The target is the DUF7574 domain-containing protein from Bifidobacterium, and the sequence used here may be only one domain of it. The binder is a minibinder, a single small protein of 63 residues.

Target sequence: MRKLVVEHLKDFGVEEVGHVDSSVGYDWEAIIVLRTIKRHADGREYYIADDNGCSCFSAFEYFYSLDDFTGPMTRSQCLEELQNLWNQLYYKEEDTRTQQDYKTLCKKLEE

Starting binder sequence: DRAIYERVRERARRLFEEAGLSDEAFDEFMRLLSADARFPSLDEAFFYLRSRFRRFLFELRHA

The predicted pose of the binder on its target:
């Protein structure tokens, strides 16, 4: 049985930096940022992905490998990708928690 | 499955058109996608399409 990355982070050598979730009715959107536990000299330690679905699916339930994420990339590249994905979210304006989670995640990637 | 492949190809074509990407990029992407992923259902196929397209765009921007 293959392991989902988000349920077995340590087995994939990563930790969660943060995530952003939004939803209206059945429909949900999510962005997650991961960082390798091991530090790398080139700074390419970050992975990012987005997902969307309905209430019958769980976020990132098809992500069985880091190859299903975008990365590895540097922190500044990851911040840029986060901003790009954020700008594409449809439900972000309806939820104060979503806005706060995005700001928090951005701050983590800035410093 | 051929039917799933055609649905995925159609949606991928639209993604590439909206992004302003060339026919050569589209052909390469479809080759990589077909070699890399199985499509046991339409939902999974579209899932893999999105995942691989995000990676493809990132690589183009940061090549």
């Amino acid at each position: 049985m293959r392991k989902l990355v988000v349920e077995h982070l340590k087995d994939f050598g990563v930790e969660e930096v943060g995530h952003v979730d939004s939803s209206v009715g059945y429909d949900w959107e999510a962005i997650i940022v991961l960082r390798t536990i091991k530090r790398h000299a080139d700074g390419r330690e970050y992975y990012i992905a987005d997902d969307n679905g309905c209430s019958c699916f769980s976020a990132f339930e098809y992500f069985y490998s880091l190859d299903d994420f975008t990365g590895p990339m540097t922190r500044s590249q990851c911040l840029e990708e986060l901003q790009n994905l954020w700008n594409q979210l449809y439900y972000k304006e309806e939820d104060t928690r979503t806005q706060q989670d995005y700001k928090t995640l951005c701050k983590k990637l800035e410093e | 499955d051929r039917a799933i492949y055609e649905r995925v190809r159609e949606r991928a074509r639209r993604l590439f058109e909206e992004a302003g990407l060339s026919d050569e990029a589209f052909d390469e992407f479809m080759r990589l996608l077909s070699a890399d992923a199985r499509f046991p259902s339409l939902d999974e196929a579209f899932f893999y399409l999105r995942s691989r397209f995000r990676r493809f765009l990132f690589e183009l921007r940061h090549a």

The starting design lays its third helix across an acidic face of the target. At one end of the contact, binder Glu44 and Phe47 pack on target Tyr62, and Phe47 also touches target Asp51. In the middle, binder Arg52 and Arg54 form salt bridges with target Asp68 and Asp50. Arg54 also packs on Leu85 and hydrogen-bonds to Gln88, while binder Arg55 hydrogen-bonds to the backbone of target Asp67. At the far end, binder Phe58 sits among target Thr70, Met73, Gln77 and Glu81, with Arg61 in a salt bridge to Glu81 and His62 packed on Gln77.

Each round below tests a mutation, or several together, on the best design so far, called the baseline. Structures and outcomes alike are computed: they are a model's predictions, and experiments might show different effects on binding.

## Round 1: Phe47 to Lys

Introduced into the binder, Phe47 to Lys gives a predicted affinity that is plainly improved. The mutant becomes the new baseline. Phe47, on helix 3, packs on target Asp51 and Tyr62. Lys47 keeps both of these contacts and adds a salt bridge with Asp51. The likely reason is charge: a hydrophobic ring has little to offer an aspartate, whereas a lysine can pair with it.

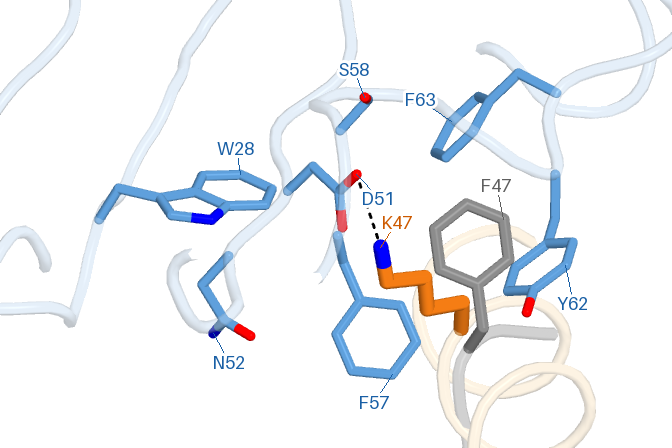
Phe47 to Lys, with the old side chain in gray, the new one in orange and target residues, including Asp51 and Tyr62, in blue. Each close-up shows one of several predicted models, with close polar atoms joined by dashes; only those that persist from model to model count as bonds in the text.

## Round 2: Ser41 to Asp

Variant Ser41 to Asp is predicted to behave as a binder equivalent to the baseline, which therefore stays as it is. Position 41 lies in the loop before helix 3, where serine only grazes target Tyr62. Aspartate does no more than that. With so slight a contact before and after, a change of side chain here probably has little to act on.

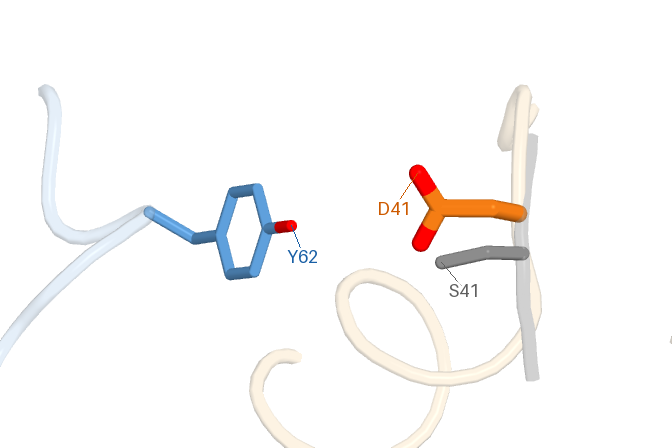
Ser41 to Asp, beside target Tyr62.

## Round 3: Arg61 to Ala

If Arg61 to Ala is engineered into this binder, the target is expected to find it a much looser partner. The baseline is kept. Arg61 sits near the end of helix 3 and forms a salt bridge with target Glu81. Alanine has neither the charge nor the length to replace it, and the model no longer settles on a clear way for the two proteins to dock. The lost charge pairing is the likeliest cause.

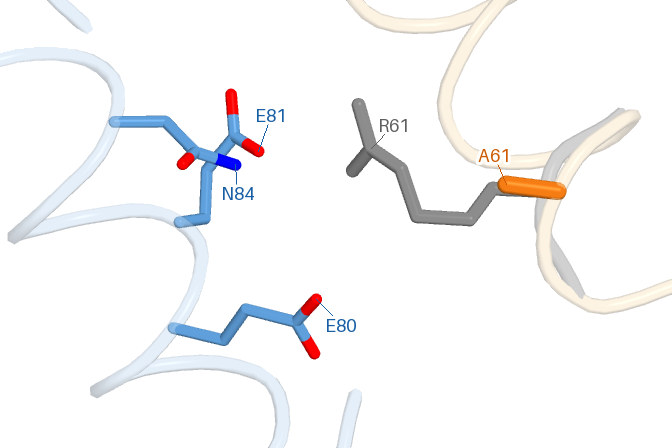
Arg61 to Ala, near target Glu80, Glu81 and Asn84.

## Round 4: Phe58 to Gln

Due to Phe58 to Gln, the predicted interaction is severely undermined, and the baseline stands. Phe58, on helix 3, packs on target Thr70, Met73 and Gln77. With glutamine in its place, the model finds no docking it can trust, so no new contacts can be read. Glutamine is polar and lacks the aromatic ring, which probably makes it a poor substitute beside Met73.

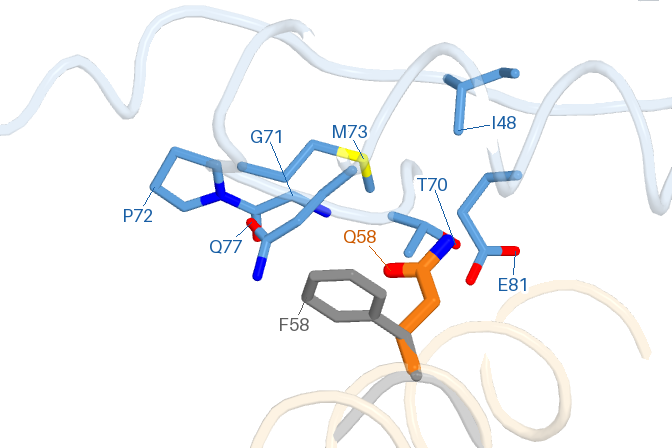
Phe58 to Gln, laid onto the earlier design's pose, with target Thr70, Met73, Gln77 and Glu81 among the residues drawn.

## Round 5: Phe58 to Leu

Binding to the target is what is examined for the Phe58 to Leu variant, and the predicted result is a large loss relative to the baseline, which is retained. The same packing on target Thr70, Met73 and Gln77 is at stake. Leucine is hydrophobic, as phenylalanine is, yet the predicted docking again becomes unreliable. Greasiness alone therefore seems not to be enough, and the size and flatness of the aromatic ring may matter too.

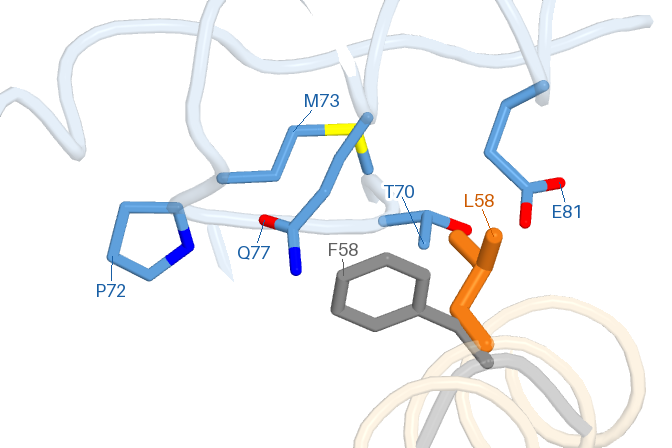
Phe58 to Leu, laid onto the earlier design's pose, near target Thr70, Met73 and Gln77.

## Round 6: Ser51 to Phe

Versus the baseline, the Ser51 to Phe variant is probably much the weaker binder, by the model's estimate. It is not carried forward. Ser51 lies on helix 3 and packs closely on target Asp68. Phenylalanine leaves the complex without a dependable predicted arrangement. A bulky, nonpolar ring is likely a bad match for a spot where a small polar residue sits against an aspartate.

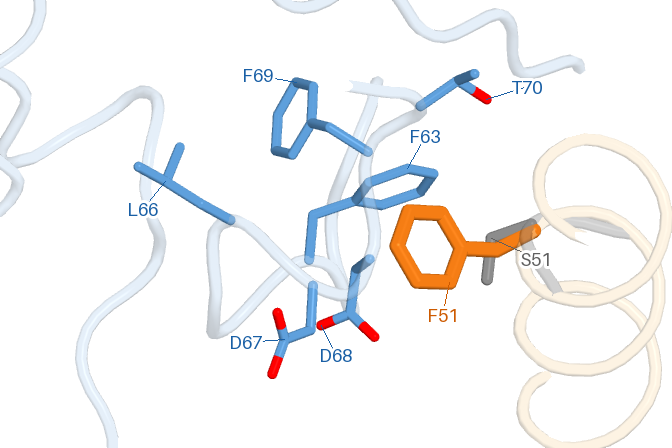
Ser51 to Phe, laid onto the earlier design's pose, with target Asp67, Asp68 and Phe69 among the residues drawn.

## Round 7: Arg55 to Lys

Introduced into the binder, Arg55 to Lys gives a predicted affinity that is plainly improved, and the mutant becomes the baseline. On helix 3, Arg55 hydrogen-bonds to the backbone of target Asp67. Lys55 instead forms a salt bridge with Asp67, hydrogen-bonds to the backbone of Phe69, and packs on Phe69 and Thr70. Nearby, binder Arg52 moves its salt bridge from target Asp68 to Asp67 and gives up its hydrogen bond to the Asp67 backbone. Both side chains are positively charged, so the gain probably comes from how lysine's slimmer chain fits here.

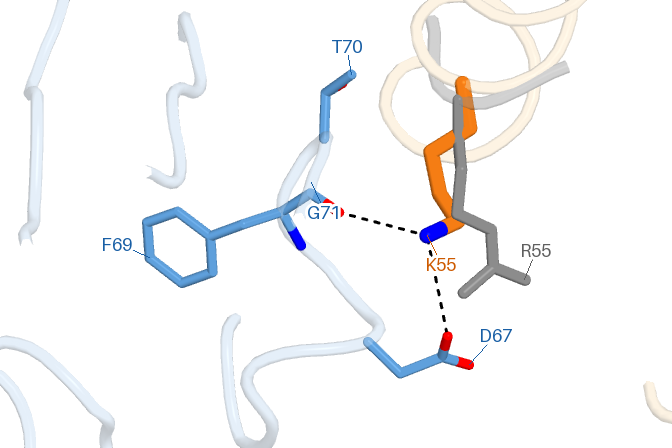
Arg55 to Lys, near target Asp67, Phe69 and Thr70.

## Round 8: Asp27 to Arg

Variant Asp27 to Arg is predicted to behave as a binder equivalent to the baseline, which does not change. Position 27 is on helix 2, away from the interface, and neither the aspartate nor the arginine makes a lasting contact with the target. Even a full reversal of charge seems to count for little at this distance.

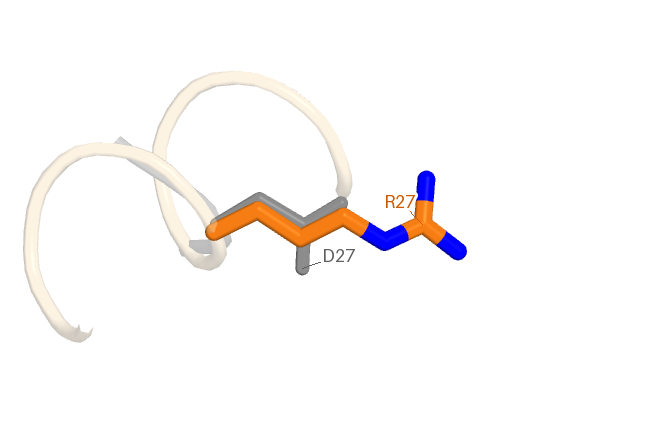
Asp27 to Arg, with no target residue close enough to be drawn.

## Round 9: Phe58 to Leu, on the newer baseline

If Phe58 to Leu is engineered into this binder, now carrying Lys55, the target is expected to find it a much looser partner. The baseline remains in place. Phe58 here packs on target Thr70, Met73, Gln77 and Glu81, and with leucine the model again loses its grip on how the proteins dock. Lys55 does not make up for the missing ring, which fits the idea that an aromatic side chain is needed at this position.

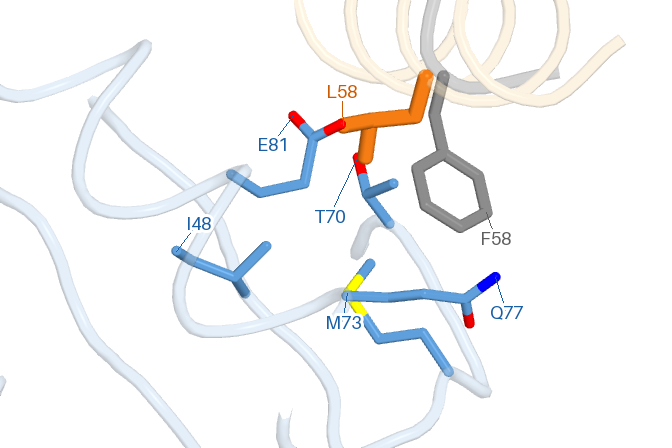
Phe58 to Leu, laid onto the earlier design's pose, near target Thr70, Met73, Gln77 and Glu81.

## Round 10: Ser41 to His

Due to Ser41 to His, the predicted interaction is essentially undisturbed, and the baseline carries on. Serine just brushes target Tyr62 from its loop, while histidine on its own holds no steady contact at all. As with aspartate at this position, there is probably too little contact for the change to register.

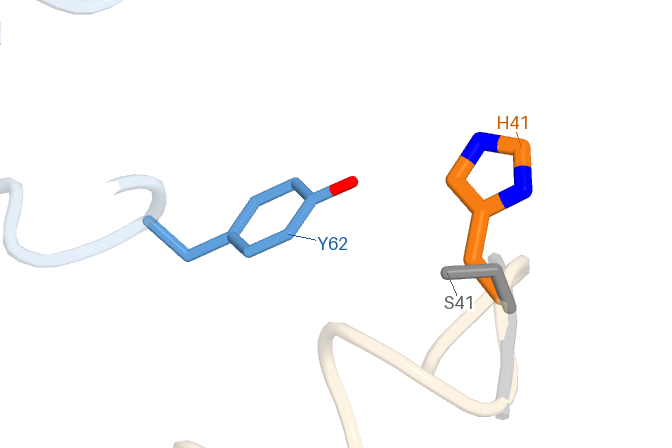
Ser41 to His, beside target Tyr62.

## Round 11: Ala3 to Glu, Pro40 to Glu, Ser41 to His and Asp43 to Pro

Binding to the target is what is examined for this four-mutation variant, and the predicted result is a plain gain over the baseline. All four mutations are carried forward. Positions 3, on helix 1, and 40, in the loop, touch nothing on the target before or after. His41 now hydrogen-bonds to target Tyr62 and packs on it. Pro43, at the start of helix 3, keeps a faint touch on Tyr62 but loses the one Asp43 had on Phe57.

Unmutated binder residues gain as well: Arg38 hydrogen-bonds to the backbone of Tyr62 and forms a salt bridge with Asp68, and Lys47 packs on Phe63. Since Ser41 to His alone changes nothing, the gain must depend on the other mutations or on the combination. One possibility is that the altered loop holds His41 and Arg38 in better positions.

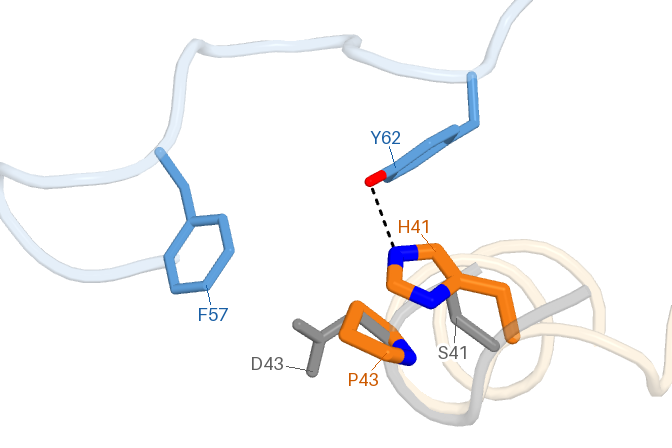
Asp43 to Pro and Ser41 to His, near target Phe57 and Tyr62.

## Round 12: Arg54 to Lys, Lys55 to Arg, Arg61 to Lys and His62 to Asn

Versus the baseline, this variant is probably the weaker binder, by a plain margin in the prediction, and the baseline is kept. All four positions lie on helix 3. Lys54 keeps the salt bridge with target Asp50 but loses the packing on Leu85 and the hydrogen bond to Gln88. Arg55 still pairs with Asp67 but leaves Phe69 and Thr70. Lys61 pairs with Glu80 instead of Glu81, and Asn62 keeps a hydrogen bond to Gln77 without the packing.

Positive charge survives wherever it was, so the loss probably reflects the poorer fit around it. The shares of the four mutations cannot be separated.

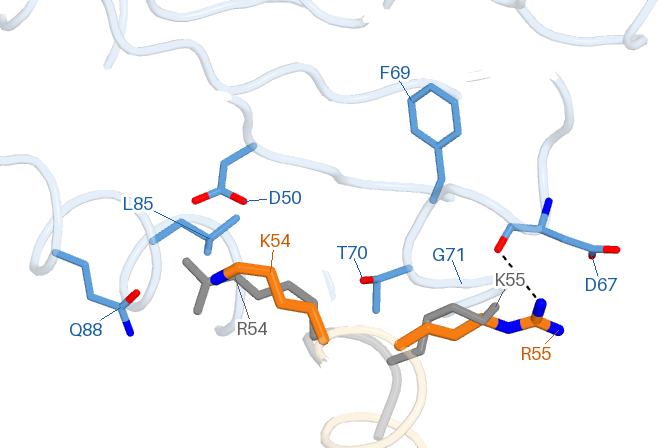
Lys55 to Arg and Arg54 to Lys, with target Asp50, Asp67, Phe69, Leu85 and Gln88 among the residues drawn.

## Round 13: Glu44 to Asp, Lys47 to Ser, Arg54 to Glu and Phe58 to Ile

Introduced into the binder, these four mutations give a predicted affinity that is badly compromised, so the baseline stays. Before them, Glu44 packs on target Tyr62, Lys47 pairs with Asp51, Arg54 pairs with Asp50, and Phe58 packs around Met73. Afterward, the model offers no trustworthy docking. Two positive charges facing aspartates are gone, one replaced by a negative charge, and so is the aromatic ring at 58. Any of these could contribute, and the round does not tell them apart.

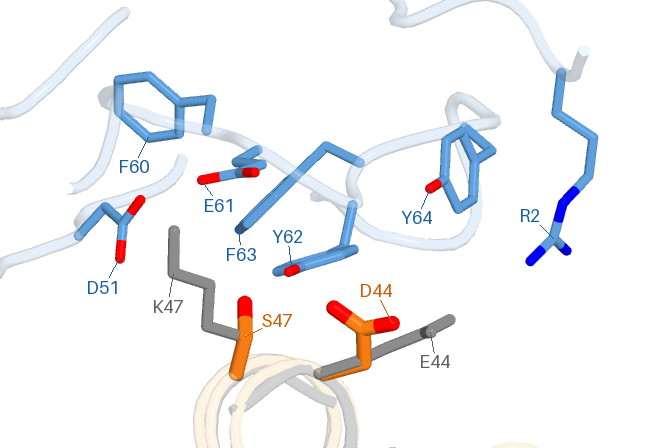
Lys47 to Ser and Glu44 to Asp, laid onto the earlier design's pose, with target Asp51, Tyr62 and Phe63 among the residues drawn.

## Round 14: Lys47 to His

Variant Lys47 to His is predicted to behave as a severely compromised binder, and the baseline is unchanged. Lys47 forms a salt bridge with target Asp51, packs on Asp51, Tyr62 and Phe63, and hydrogen-bonds to the backbone of Ser58 and Glu61. His47 keeps only a hydrogen bond to Asp51 and the packing on Tyr62, though binder Pro43 now packs on Tyr62 too. Histidine is shorter and usually uncharged at neutral pH, which likely explains why it cannot take over lysine's role.

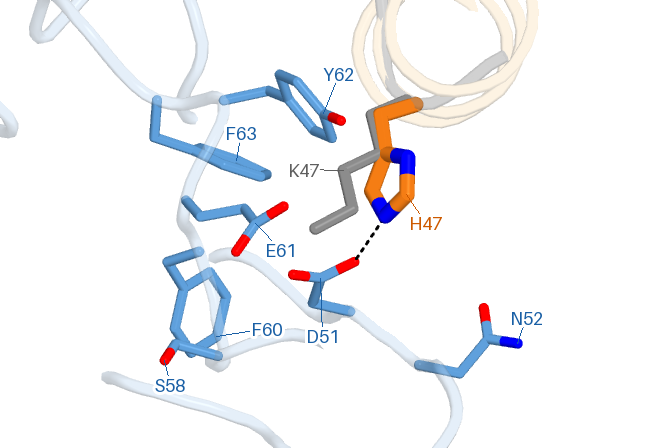
Lys47 to His, with target Asp51, Ser58, Glu61, Tyr62 and Phe63 among the residues drawn.

## Round 15: Arg50 to Lys

If Arg50 to Lys is engineered into this binder, the target is expected to find it an unchanged partner. The baseline is left alone. On helix 3, Arg50 forms a salt bridge with target Asp50 and hydrogen-bonds to Asn52, and Lys50 does the same. Positive charge is probably the main requirement here, and either side chain supplies it.

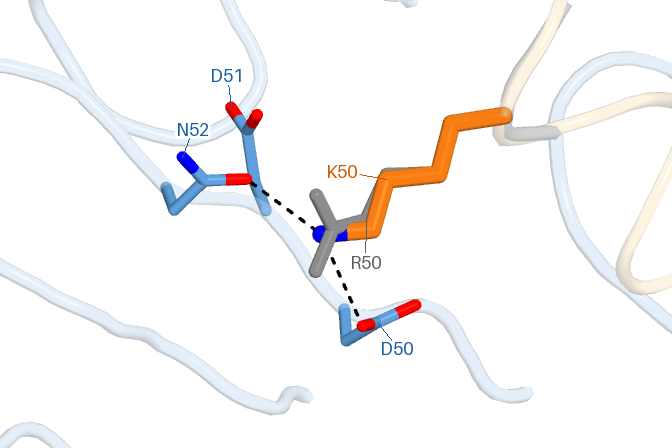
Arg50 to Lys, near target Asp50, Asp51 and Asn52.

## Round 16: Glu44 to Lys, Arg52 to Gln, Arg54 to Lys and His62 to Gln

Due to these four mutations, the predicted interaction is severely undermined, and the baseline holds. They replace Glu44, which packs on target Tyr62; Arg52, which pairs with Asp67; Arg54, which pairs with Asp50 and reaches Leu85 and Gln88; and His62, which packs on Gln77. No reliable docking remains to compare. Glutamine cannot form Arg52's salt bridge, a plausible part of the loss, but the mutations are not tested apart.

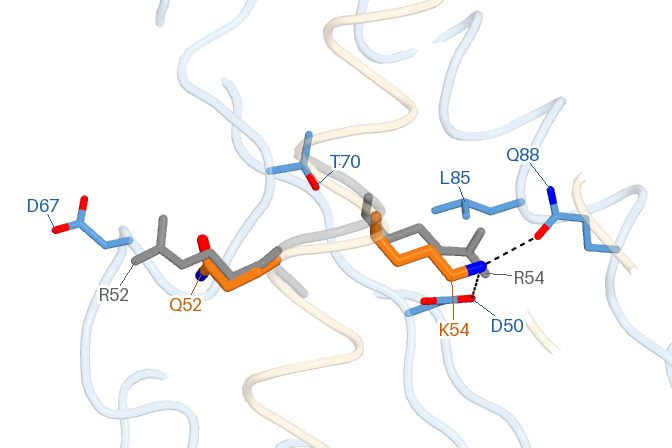
Arg54 to Lys and Arg52 to Gln, near target Asp50, Asp67, Leu85 and Gln88.

## Round 17: Arg38 to Glu, Glu44 to Phe, Lys47 to His and Ser51 to Tyr

Binding to the target is what is examined for this variant, and the predicted result is a large loss relative to the baseline, which stays. Arg38 pairs with target Asp68, Glu44 packs on Tyr62, Lys47 pairs with Asp51, and Ser51 hydrogen-bonds to the backbone of Asp68. With all four replaced, the model gives no dependable docking. Lys47 to His is already very costly alone, so it may account for much of this. Glu38 would also bring a negative charge toward Asp68, but its share is unknown.

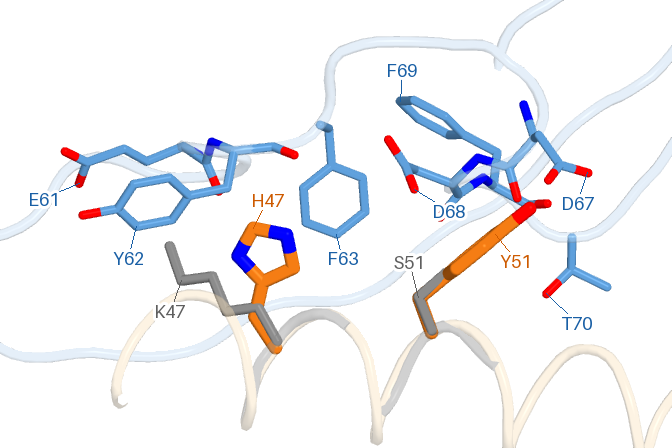
Lys47 to His and Ser51 to Tyr, laid onto the earlier design's pose, with target Tyr62, Asp67 and Asp68 among the residues drawn.

## Round 18: Lys55 to His

Versus the baseline, the Lys55 to His variant is probably much the weaker binder, according to the model, and it is set aside. Lys55 pairs with target Asp67, hydrogen-bonds to the backbone of Asp67 and Phe69, and packs on Phe69 and Thr70. His55 merely skims Thr70 and Gly71. Binder Arg52 also trades its salt bridge with Asp67 for a hydrogen bond to that residue's backbone. The shorter, mostly uncharged histidine probably cannot serve the aspartate as lysine does.

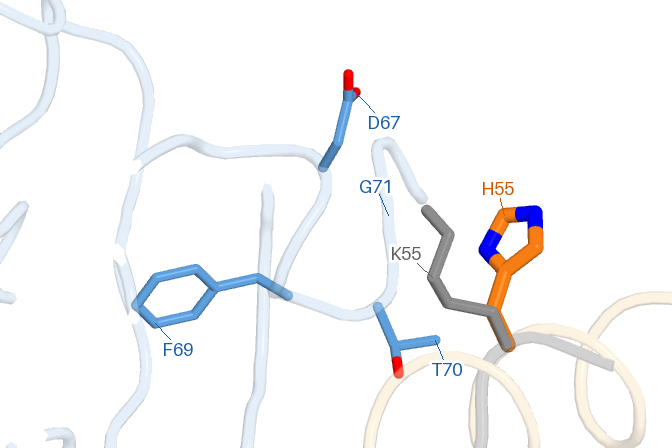
Lys55 to His, near target Asp67, Phe69, Thr70 and Gly71.

## Round 19: Phe58 to Glu

Introduced into the binder, Phe58 to Glu gives a predicted affinity that is badly compromised, and the baseline is retained. Phe58 packs on target Thr70, Met73, Gln77 and Glu81, and glutamate leaves the model without a convincing docking. The aromatic ring is lost once more, and this time a negative charge arrives close to Glu81, where repulsion is likely.

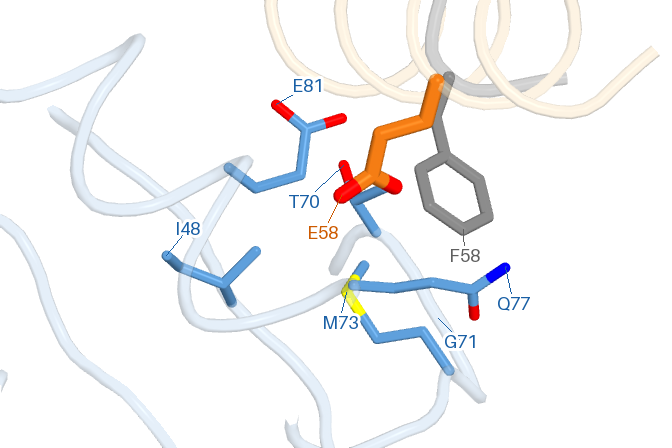
Phe58 to Glu, laid onto the earlier design's pose, with target Thr70, Met73, Gln77 and Glu81 among the residues drawn.

## The final design

The best design overall is the baseline set in round 11. It carries Glu3, Glu40, His41, Pro43, Lys47 and Lys55, and it is predicted to bind far better than the starting design.

Final binder sequence: DREIYERVRERARRLFEEAGLSDEAFDEFMRLLSADARFEHLPEAFKYLRSRFRKFLFELRHA

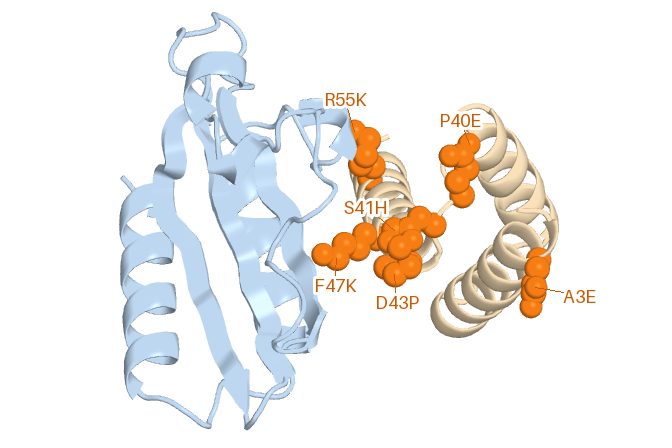
The whole final complex, with the target in pale blue, the binder in pale orange and the side chains that differ from the start as orange spheres.

## What this target wants from a binder

The predictions favor a helix that meets the target's acidic face with well-placed positive charges and anchors one end with an aromatic ring.

The ring belongs at binder position 58, against target Thr70, Met73, Gln77 and Glu81. Leucine, glutamine and glutamate each cost a great deal there, and isoleucine appears only in a group that fails badly. Polar, charged and smaller greasy side chains are all best avoided.

Position 47 favors lysine, which can pair with target Asp51 while packing on Tyr62. Phenylalanine is predicted to be weaker, and histidine much weaker. Position 55 also favors lysine, beside Asp67, Phe69 and Thr70: it outdoes arginine in the direct comparison, and histidine loses heavily. At position 61, arginine facing Glu81 should not be cut back to alanine; lysine there is tested only within a weaker group. Position 50 accepts arginine or lysine, so long as the positive charge facing Asp50 remains.

Arginines at 38, 52 and 54 also face target acids. Their replacements occur only in groups that lose, so keeping them is sensible but less firmly supported. The same caution applies to Glu44 and His62.

Position 51 calls for something small. Serine fits against Asp68, phenylalanine is very costly, and tyrosine appears only in a failing group.

The loop at 41 is forgiving, as aspartate and histidine alone change little. Histidine there belongs to the successful group with Glu3, Glu40 and Pro43, but how the benefit divides among them is unresolved. Position 27, far from the target, offers little to gain, at least from the charge reversal tried.